# Tuning an antibody interface against MerD

The target is the HTH-type transcriptional regulator MerD: MNAYTVSRLALDAGVSVHIVRDYLLRGLLRPVACTTGGYGLFDDAALQRLCFVRAAFEAGIGLGALARLCRALDAANCDETAAQLAVLRQFVERRREALANLEVQLAAMPTAPAQHAESLP

The starting antibody Fv, numbered sequentially along each chain: VH: EVQLQQSGPGLVKPSQTLSLTCAISGDSVSTTRAFWNWIRQSPSRGLEWLGRTDYRSSWYNDYAVSVKSRITINPDTSKNQFSLQLNSVTPEDTAVYYCAREGGSTDDSAYFWALTVWGQGTMVTVSS VL: QAVVTQPASVSGSPGQSITISCTGTSSDVLENNFVSWYQQHPGKAPKLIIYEDSKRPSGISYRFSGSKSGNTASLTISGLQAEDEANYYCSSFNINPSFGGGTKVTVL

Backbone model:
């Protein structure tokens, strides 16, 4: 079992220490232990959760929705966990559809001015 | 019981700096269980979040994009207070300014999605 | 741009129930975030009455209840009383709060 400090956790997840500490306050992360100096220690599961939460946040998922999921996971509430995962899957699908529509629009954009009709075979 | 008491001048001339102070009782500005916010309210803009300061082994600030180039929020641990400075004010900065605590009581950590305690408000008029 | 919208006013008679809506301007903004509600009497600071969609802080009457379904949050005031006449603001809270325009409640 690996033990991470806050600094190492942040480094391995590619985020600032400020982000890790913000997520601790908001209940998105939990340490597995604390040192005698009061520093949190984290395991591989904490790193996996941090990476997941960051990926979801960067995909446009709100910290409120993520907090609801993390609370359900920490409480081992299987019904609530399944409900919150279903909500997150809906958010991901809406974003995927939006990106797909944007790709269609980008593909239709002209790359040069005003060459109507002549650019078609 | 946490209380917030505001102080500062109510009249500021255009192009000058608006400065307000929020004194905290019943908690420490350096607590790791709260964030310290400034909000303003005007008839034209309604309630508008301006920024926040918080302590997590070091001080961090976050500011609203609309004021980011002009705003500074400073904690003062020796006086147990935090301040707002807004530079280069115009009449559009006329508002009631509030400080507010984000965070729940000391018994749980999961209350950061609410402004739980508010200062009394300070009416600031920007006028020549 | 407003992140959430509220009706400008709602009225009710003493003893009745009223509901104030708060709707996200984007398709899932309220479903994605936490909602809080604030009461503001004239000349006073806002006071938190609901947080995390439906929770009441200590000291807030059970007459105030919050709910959320999809992209719409609701504040219900049951047993309406004269002192409930105030402005009510919803807030969409992700990292930072965004406030609705407020709803004036009038007790008839």
């Amino acid at each position: 079992m690996n033990a991470y400090t806050v600094s190492r956790l942040a480094l391995d997840a590619g985020v600032s220490v400020h982000i890790v500490r913000d997520y601790l306050l908001r209940g998105l992360l939990r340490p597995v232990a604390c040192t005698t100096g009061g520093y949190g220690l984290f395991d591989d599961a904490a790193l996996q959760r941090l990476c997941f939460v960051r990926a979801a946040f960067e995909a446009g998922i709100g910290l409120g929705a993520l907090a609801r999921l993390c609370r359900a996971l920490d409480a081992a509430n299987c019904d609530e966990t399944a409900a919150q995962l279903a909500v997150l899957r809906q958010f991901v699908e809406r974003r995927r559809e939006a990106l797909a529509n944007l790709e269609v629009q980008l593909a239709a954009m002209p790359t040069a001015p005003a060459q109507h009709a002549e650019s078609l075979p | 019981e946490v209380q917030l008491q505001q102080s500062g001048p109510g009249l500021v001339k255009p192009s000058q700096t608006l400065s307000l102070t929020c004194a905290i009782s019943g908690d420490s500005v350096s607590t790791t269980r709260a964030f310290w916010n400034w909000i303003r309210q005007s008839p034209s803009r309604g309630l508008e979040w301006l920024g926040r300061t918080d302590y997590r082994s070091s001080w961090y600030n976050d500011y609203a994009v609309s004021v980011k180039s002009r705003i500074t929020i400073n904690p003062d641990t020796s006086k147990n207070q935090f301040s707002l400075q807004l530079n280069s004010v115009t009449p559009e900065d006329t508002a009631v300014y509030y400080c507010a605590r984000e965070g729940g009581s000391t018994d749980d950590s999961a209350y950061f999605w609410a402004l739980t305690v508010w200062g009394q408000g300070t009416m600031v008029t920007v006028s020549s | 741009q407003a992140v959430v919208t509220q009706p400008a006013s709602v009225s009710g008679s003493p003893g009745q129930s009223i509901t104030i809506s708060c709707t996200g301007t984007s398709s899932d903004v309220l479903e994605n975030n936490f909602v809080s509600w604030y009461q503001q009497h004239p000349g006073k600071a806002p006071k938190l009455i609901i947080y995390e969609d439906s929770k009441r802080p200590s000291g807030i009457s059970y007459r105030f209840s919050g709910s959320k379904s999809g992209n719409t949050a609701s504040l219900t005031i049951s047993g309406l009383q004269a002192e409930d006449e105030a402005n009510y603001y919803c807030s969409s809270f992700n990292i930072n709060p965004s406030f609705g325009g407020g709803t004036k409640v009038t007790v008839l």

Every structure and binding outcome here comes from computation rather than measurement.

## The edges of the interface

The first mutant combines heavy-chain Tyr60Val and Ser109Phe with light-chain Lys55Arg. In the starting design, our initial reference, Tyr60 rests against target His18, Ser109 grazes target Leu25, and Lys55 lies near the similarly charged target Arg71. Are these mutations likely to strengthen binding?

Result: No, they probably weaken it greatly, and the reference stays. No reliable bound structure emerges. Losing an aromatic contact or crowding target Leu25 could be responsible, but the effects cannot be separated.

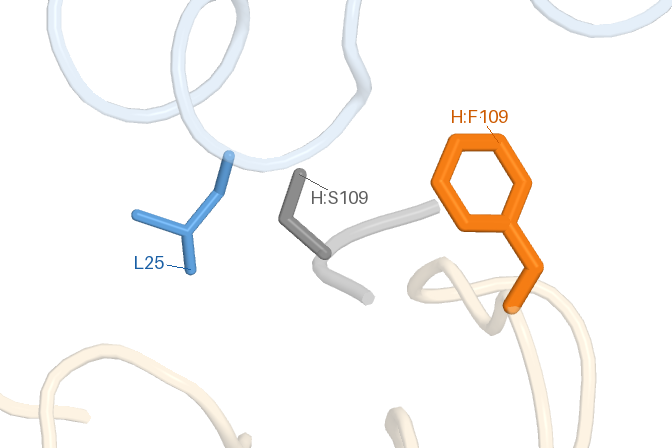
Heavy-chain Ser109Phe overlaid on the reference pose beside target Leu25, with the old side chain gray, the new one orange and the target blue. Dashes in these pictures mark polar contacts in a single prediction; the discussion ignores those that don't recur across predictions.

Light-chain Asn96, in CDR-L3, has no lasting contact with MerD. Should you expect Asn96Lys to boost binding?

Result: Yes, a boost is likely, and this mutant becomes the reference. The lysine has no lasting contact either, so the contacts do not explain the gain.

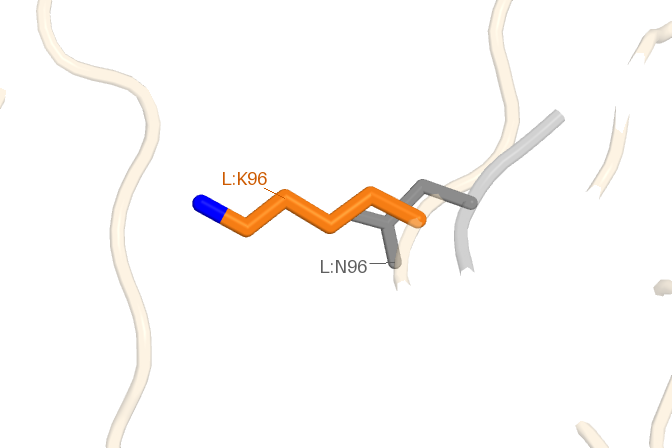
Light-chain Asn96Lys, with no target residue near enough to draw.

## The target's His18 helix and Gly62 loop

Next come heavy-chain Arg56Phe and Tyr60Arg in CDR-H2, with light-chain Asn32Thr in CDR-L1. Arg56 lies against target His18 and Arg21, and Tyr60 against His18. Asn32 touches target Ile61 and Phe91 and hydrogen-bonds to the backbone of Gly62 and Ala65. Claim: this mutant binds better than the reference. Agree or disagree?

Result: Agree, it is predicted to bind better, and all three mutations carry forward. Phe56 nestles against target Val6, Val17, Arg21 and Tyr39, with a backbone hydrogen bond to His18. Arg60 keeps the contact with target His18 and forms a salt bridge with Asp22, despite the nearby positive Arg21. Threonine at light-chain 32 preserves the old contacts, fits against target Gly62 and Ala65, and adds a backbone hydrogen bond to Gly64.

Nearby, heavy-chain Asp54 trades a hydrogen bond to target His18 for a salt bridge with Arg21, while light-chain Asp28 loses its bridge to target Arg94. Covering the target's valines and pairing its charges plausibly help, though no single mutation can take the credit.

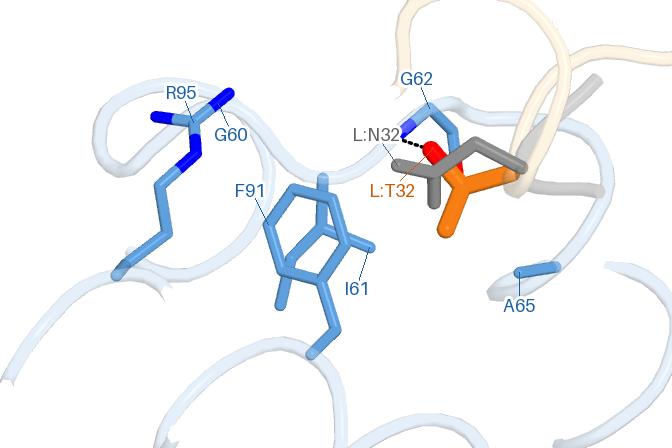
Light-chain Asn32Thr among target Gly60, Ile61, Gly62, Ala65, Phe91 and Arg95.

Heavy-chain Arg33, in CDR-H1, now leans on target Leu25. Can you tell whether Arg33Leu damages the interface?

Result: Yes, binding likely suffers, so Arg33 stays. The new leucine makes no consistent contact with MerD. Pairing two leucines sounds attractive, but the shorter side chain probably lacks arginine's reach.

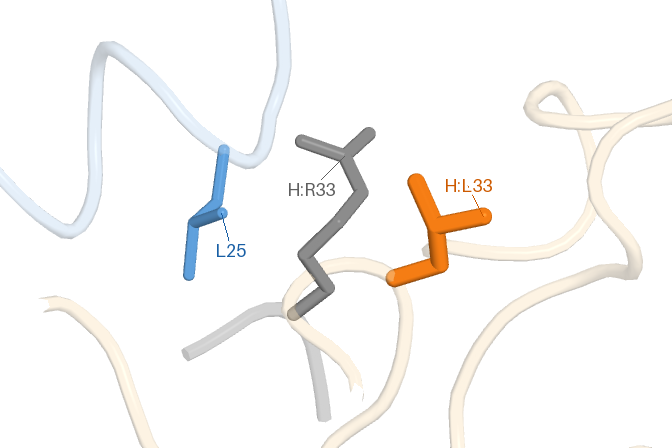
Heavy-chain Arg33Leu beside target Leu25.

Consider heavy-chain Arg60Tyr and Asp108Leu with light-chain Asp53Trp. Arg60 touches target His18 and pairs with Asp22, Asp108 has no regular partner on MerD, and Asp53 forms a salt bridge with target Arg68. Is this combination likely to strengthen binding?

Result: No, it probably weakens it severely, and the mutant is dropped without a trustworthy model of the complex. Removing two salt bridges is a plausible cause. Tyrosine at heavy-chain 60 allows a bound pose in the starting design, so that reversion alone seems an incomplete explanation.

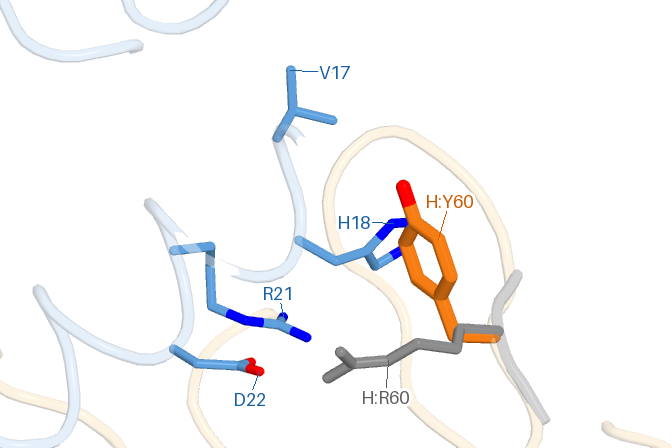
Heavy-chain Arg60Tyr overlaid on the reference pose, with target Val17, His18, Arg21 and Asp22.

## Around target Arg26 and Arg71

Heavy-chain Arg60Pro now accompanies heavy-chain Phe112Ser. Arg60 meets target His18 and Asp22, while Phe112, in CDR-H3, rests on target Leu25 and makes a backbone hydrogen bond to Arg26. Should you expect a boost in binding?

Result: No, expect a decline; the reference is unchanged. Pro60 loses touch with MerD, and Ser112 only brushes target Leu25 and Arg26. Heavy-chain Tyr111 gains contacts with target Arg26 and Gly27, but heavy-chain Arg33 lets go of target Leu25. The missing salt bridge, or proline's constraint on the backbone, may contribute, although neither mutation is tested alone.

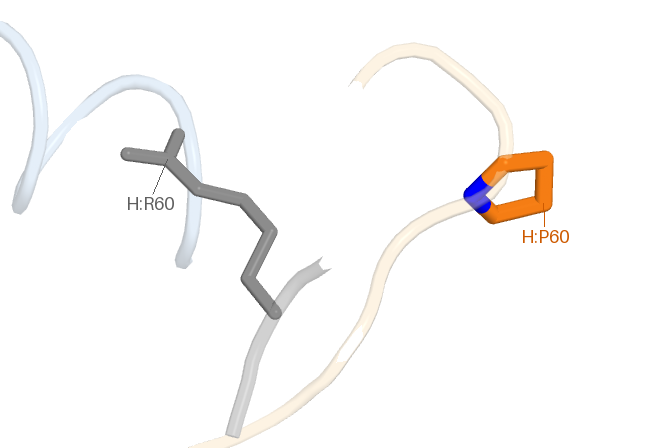
Heavy-chain Arg60Pro, with the old binder overlaid on the new pose and no target residue near enough to draw.

Heavy-chain Ser57Asp and Ser109Pro replace a serine that skims target Tyr39 and another that lies against target Arg26. Claim: this mutant is a better binder than the reference. Agree or disagree?

Result: Disagree; predicted binding is about equal, and neither mutation is kept. Asp57 only skims target Val17 and Tyr39, while Pro109 sits against target Arg26 and Gly27. Such modest changes in contact seem to matter little.

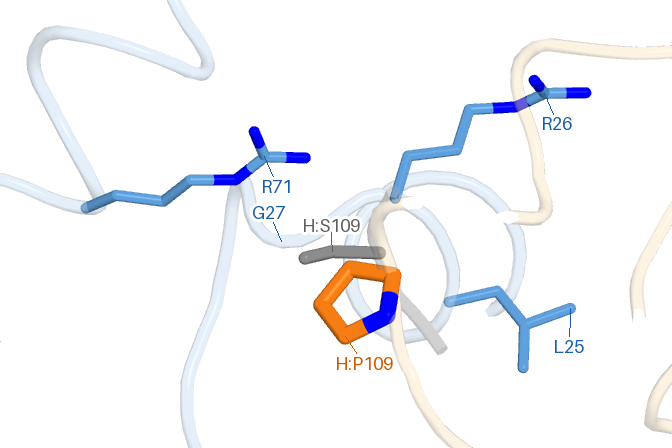
Heavy-chain Ser109Pro with target Leu25, Arg26, Gly27 and Arg71.

Light-chain Glu52, in CDR-L2, makes a salt bridge with target Arg71 and a backbone hydrogen bond to Arg68. Can you tell whether Glu52Trp damages the interface?

Result: Yes, binding likely suffers badly, so Glu52 stays. The mutant has no convincing bound pose. This lone mutation suggests that the site needs the negative charge, cannot accommodate a bulky indole ring, or both.

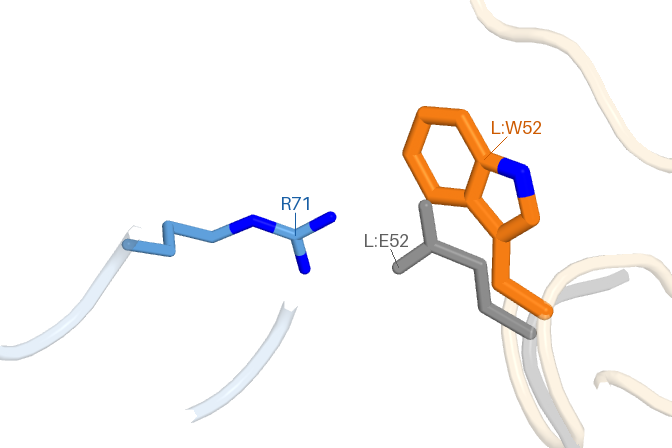
Light-chain Glu52Trp overlaid on the reference pose beside target Arg71.

Heavy-chain Phe112Lys and light-chain Ile95Glu each exchange a hydrophobic side chain for a charged one. Phe112 contacts target Leu25 and Arg26, and Ile95, in CDR-L3, touches target Phe57. Is the pair likely to strengthen binding?

Result: Yes, likely, and this mutant becomes the reference. Lys112 has no persistent target contact, but neighbouring heavy-chain Tyr111 now settles against target Leu25 and Arg26 and hydrogen-bonds to the latter. Glu95 still touches target Phe57 and adds a backbone hydrogen bond to Arg26. The gain may come from engaging that arginine more fully, though either mutation could be driving it.

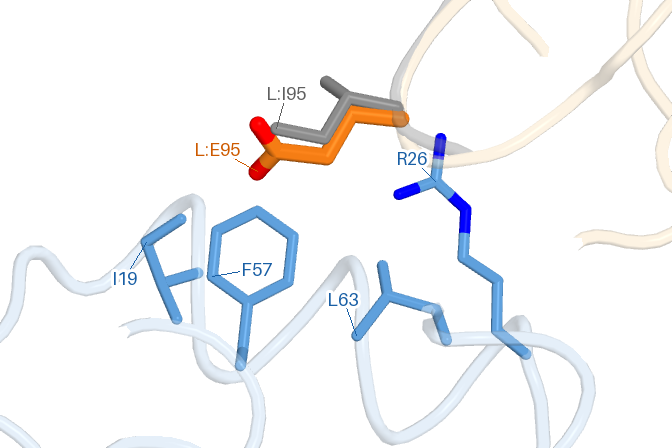
Light-chain Ile95Glu among target Ile19, Arg26, Phe57 and Leu63.

## The charged face from target Arg21 to Arg26

Now take heavy-chain Asp54Thr with light-chain Asn33Phe. Asp54 pairs with target Arg21 but also sits near the negative Asp22; Asn33 lightly touches target Gly62 and Leu63. Should you expect these mutations to boost binding?

Result: No, expect essentially no change, and the reference stands. Thr54 hydrogen-bonds to target Arg21 and Phe33 rests on target Gly62, while heavy-chain Phe56 loses its backbone hydrogen bond to target His18. Relief from charge repulsion and a little extra packing may offset the lost interactions.

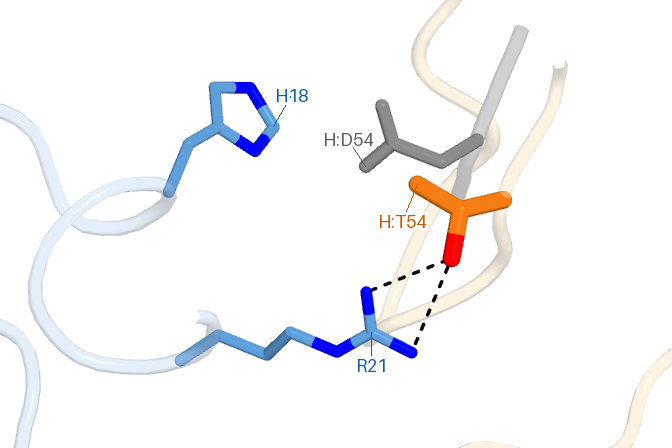
Heavy-chain Asp54Thr beside target His18 and Arg21.

Heavy-chain Glu102, in CDR-H3, forms a salt bridge with target Arg26. Claim: the Glu102Thr mutant binds better than the reference. Agree or disagree?

Result: Disagree; it is predicted to bind far worse, and Glu102 is retained. Short, neutral threonine makes no stable contact with MerD. Other contacts shift too: heavy-chain Arg52 gains a salt bridge with target Asp22, while heavy-chain Thr32 and Asp54 lose their bonds to target Arg21. The glutamate therefore seems to help position the heavy chain along this helix.

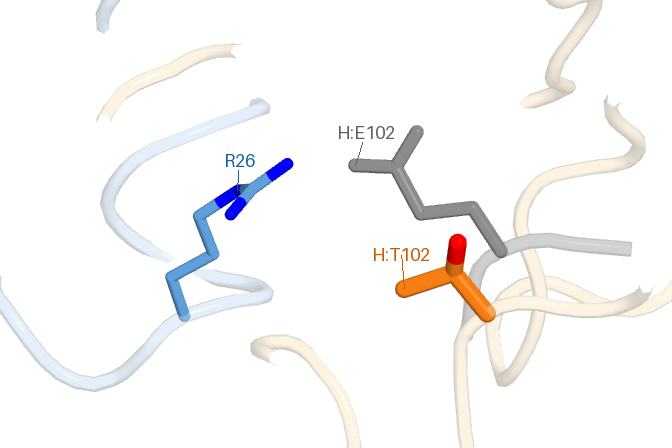
Heavy-chain Glu102Thr beside target Arg26.

The next mutant carries heavy-chain Tyr111Asp and light-chain Asn33Leu. Tyr111 covers target Leu25 and Arg26, hydrogen-bonding to the arginine, while Asn33 grazes target Gly62 and Leu63. Can you tell whether these mutations damage the interface?

Result: No, binding likely holds, though the mutant is not adopted. Asp111 gives up target Leu25 but forms a salt bridge with Arg26, and Leu33 only grazes target Gly62 and Gly64. Light-chain Asp28 regains its bridge to target Arg94, while light-chain Glu95 loses its hydrogen bond to target Arg26. Charge pairing may compensate for the lost packing.

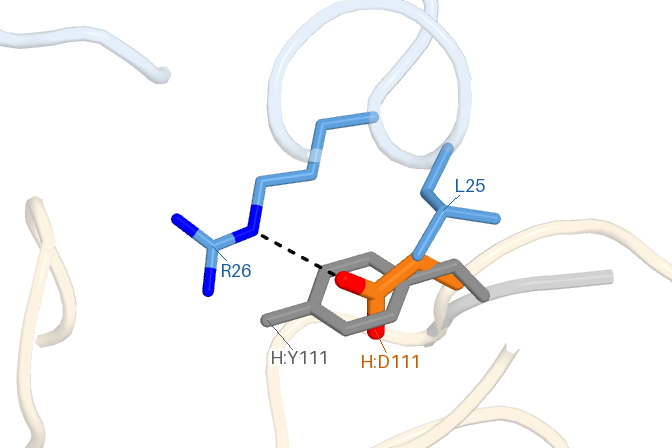
Heavy-chain Tyr111Asp with target Leu25 and Arg26.

Heavy-chain Arg52Val, Ser57Asn and Ser58Arg all fall in CDR-H2. Arg52 lies near the like charge of target Arg26, Ser57 currently has no firm contact, and Ser58 makes a backbone hydrogen bond to target His18. Are they likely to strengthen binding?

Result: No, they are probably neutral, and none is carried forward. Val52 makes no lasting contact, Asn57 hydrogen-bonds to target Tyr39, and Arg58 preserves the backbone bond, which need not depend on its side chain. Light-chain Glu95 again loses its bond to target Arg26, so small gains and losses may cancel.

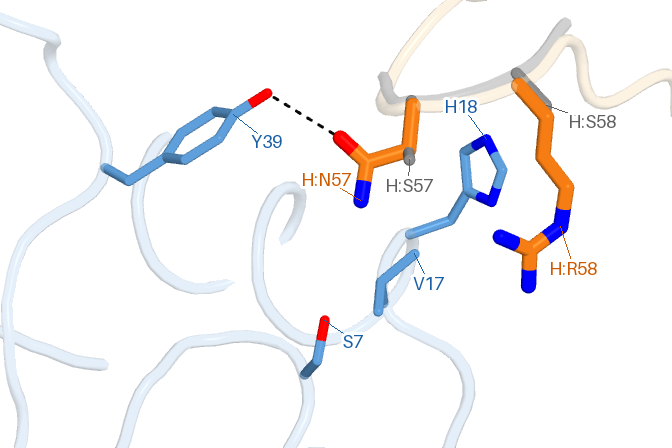
Heavy-chain Ser58Arg and Ser57Asn with target Ser7, Val17, His18 and Tyr39.

## The CDR-L1 surface

Light-chain Asp28Ile, Asn33Trp and Phe34Gln arrive together. Asp28 touches target Phe91 and pairs with Arg95, Asn33 brushes target Gly62 and Leu63, and Phe34 lies across target Gly64, Ala67 and Arg68. Should you expect a boost in binding?

Result: No, expect a steep decline; the reference stays. No dependable complex is obtained. Losing both a salt bridge and an aromatic contact could explain this. Light-chain position 33 accepts phenylalanine and leucine in other mutants, but the larger tryptophan could still contribute.

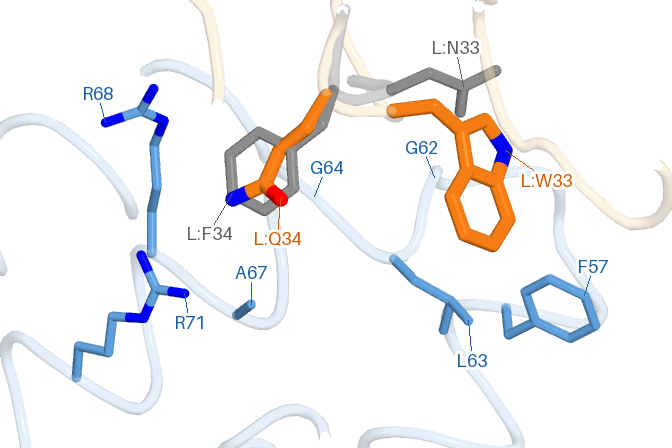
Light-chain Phe34Gln and Asn33Trp overlaid on the reference pose, with target Phe57, Gly62, Leu63, Gly64, Ala67, Arg68 and Arg71.

## The whole interface

The best design carries heavy-chain Arg56Phe, Tyr60Arg and Phe112Lys with light-chain Asn32Thr, Ile95Glu and Asn96Lys. It is predicted to bind far better than the start, with a confidently modelled interface.

Its sequence: VH: EVQLQQSGPGLVKPSQTLSLTCAISGDSVSTTRAFWNWIRQSPSRGLEWLGRTDYFSSWRNDYAVSVKSRITINPDTSKNQFSLQLNSVTPEDTAVYYCAREGGSTDDSAYKWALTVWGQGTMVTVSS VL: QAVVTQPASVSGSPGQSITISCTGTSSDVLETNFVSWYQQHPGKAPKLIIYEDSKRPSGISYRFSGSKSGNTASLTISGLQAEDEANYYCSSFNEKPSFGGGTKVTVL

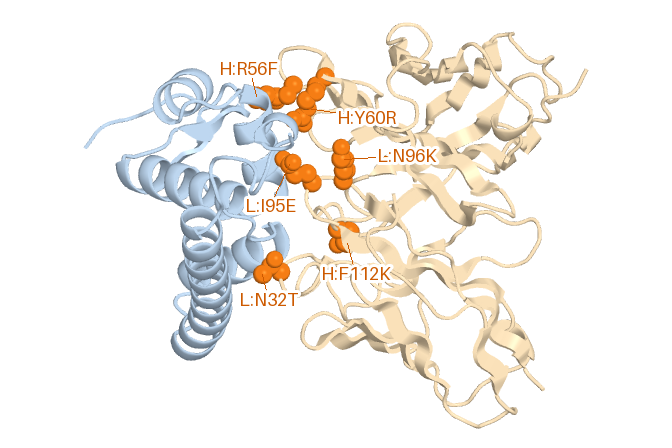
The final complex, with MerD pale blue, the antibody pale orange and the side chains that differ from the start as orange spheres.

The predictions favor acidic side chains facing MerD's arginines. The clearest cases, each tested alone, are heavy-chain Glu102 opposite target Arg26 and light-chain Glu52 opposite target Arg71. Light-chain Asp53 and Asp28, opposite target Arg68 and Arg95, fit the pattern, although their evidence comes from combined mutations.

Along the target's His18 helix, the favored heavy chain has a long Arg33 reaching target Leu25, an aromatic Phe56 over target Val6 and Val17, and a positive Arg60 beside target Asp22. The favored light chain places a compact Thr32 against the target's Gly62 loop and Phe34 over the adjoining helix. Heavy-chain Lys112 and light-chain Glu95 are favored as a pair, and light-chain Lys96 helps without an evident contact.

Heavy-chain positions 52, 54, 57, 58 and 111 appear more forgiving, although the replacements at 54 and 111 both keep a polar bond to their target arginine. The predictions argue against shortening a side chain that must reach its partner, and most strongly against trading the key acids for short neutral or bulky hydrophobic residues.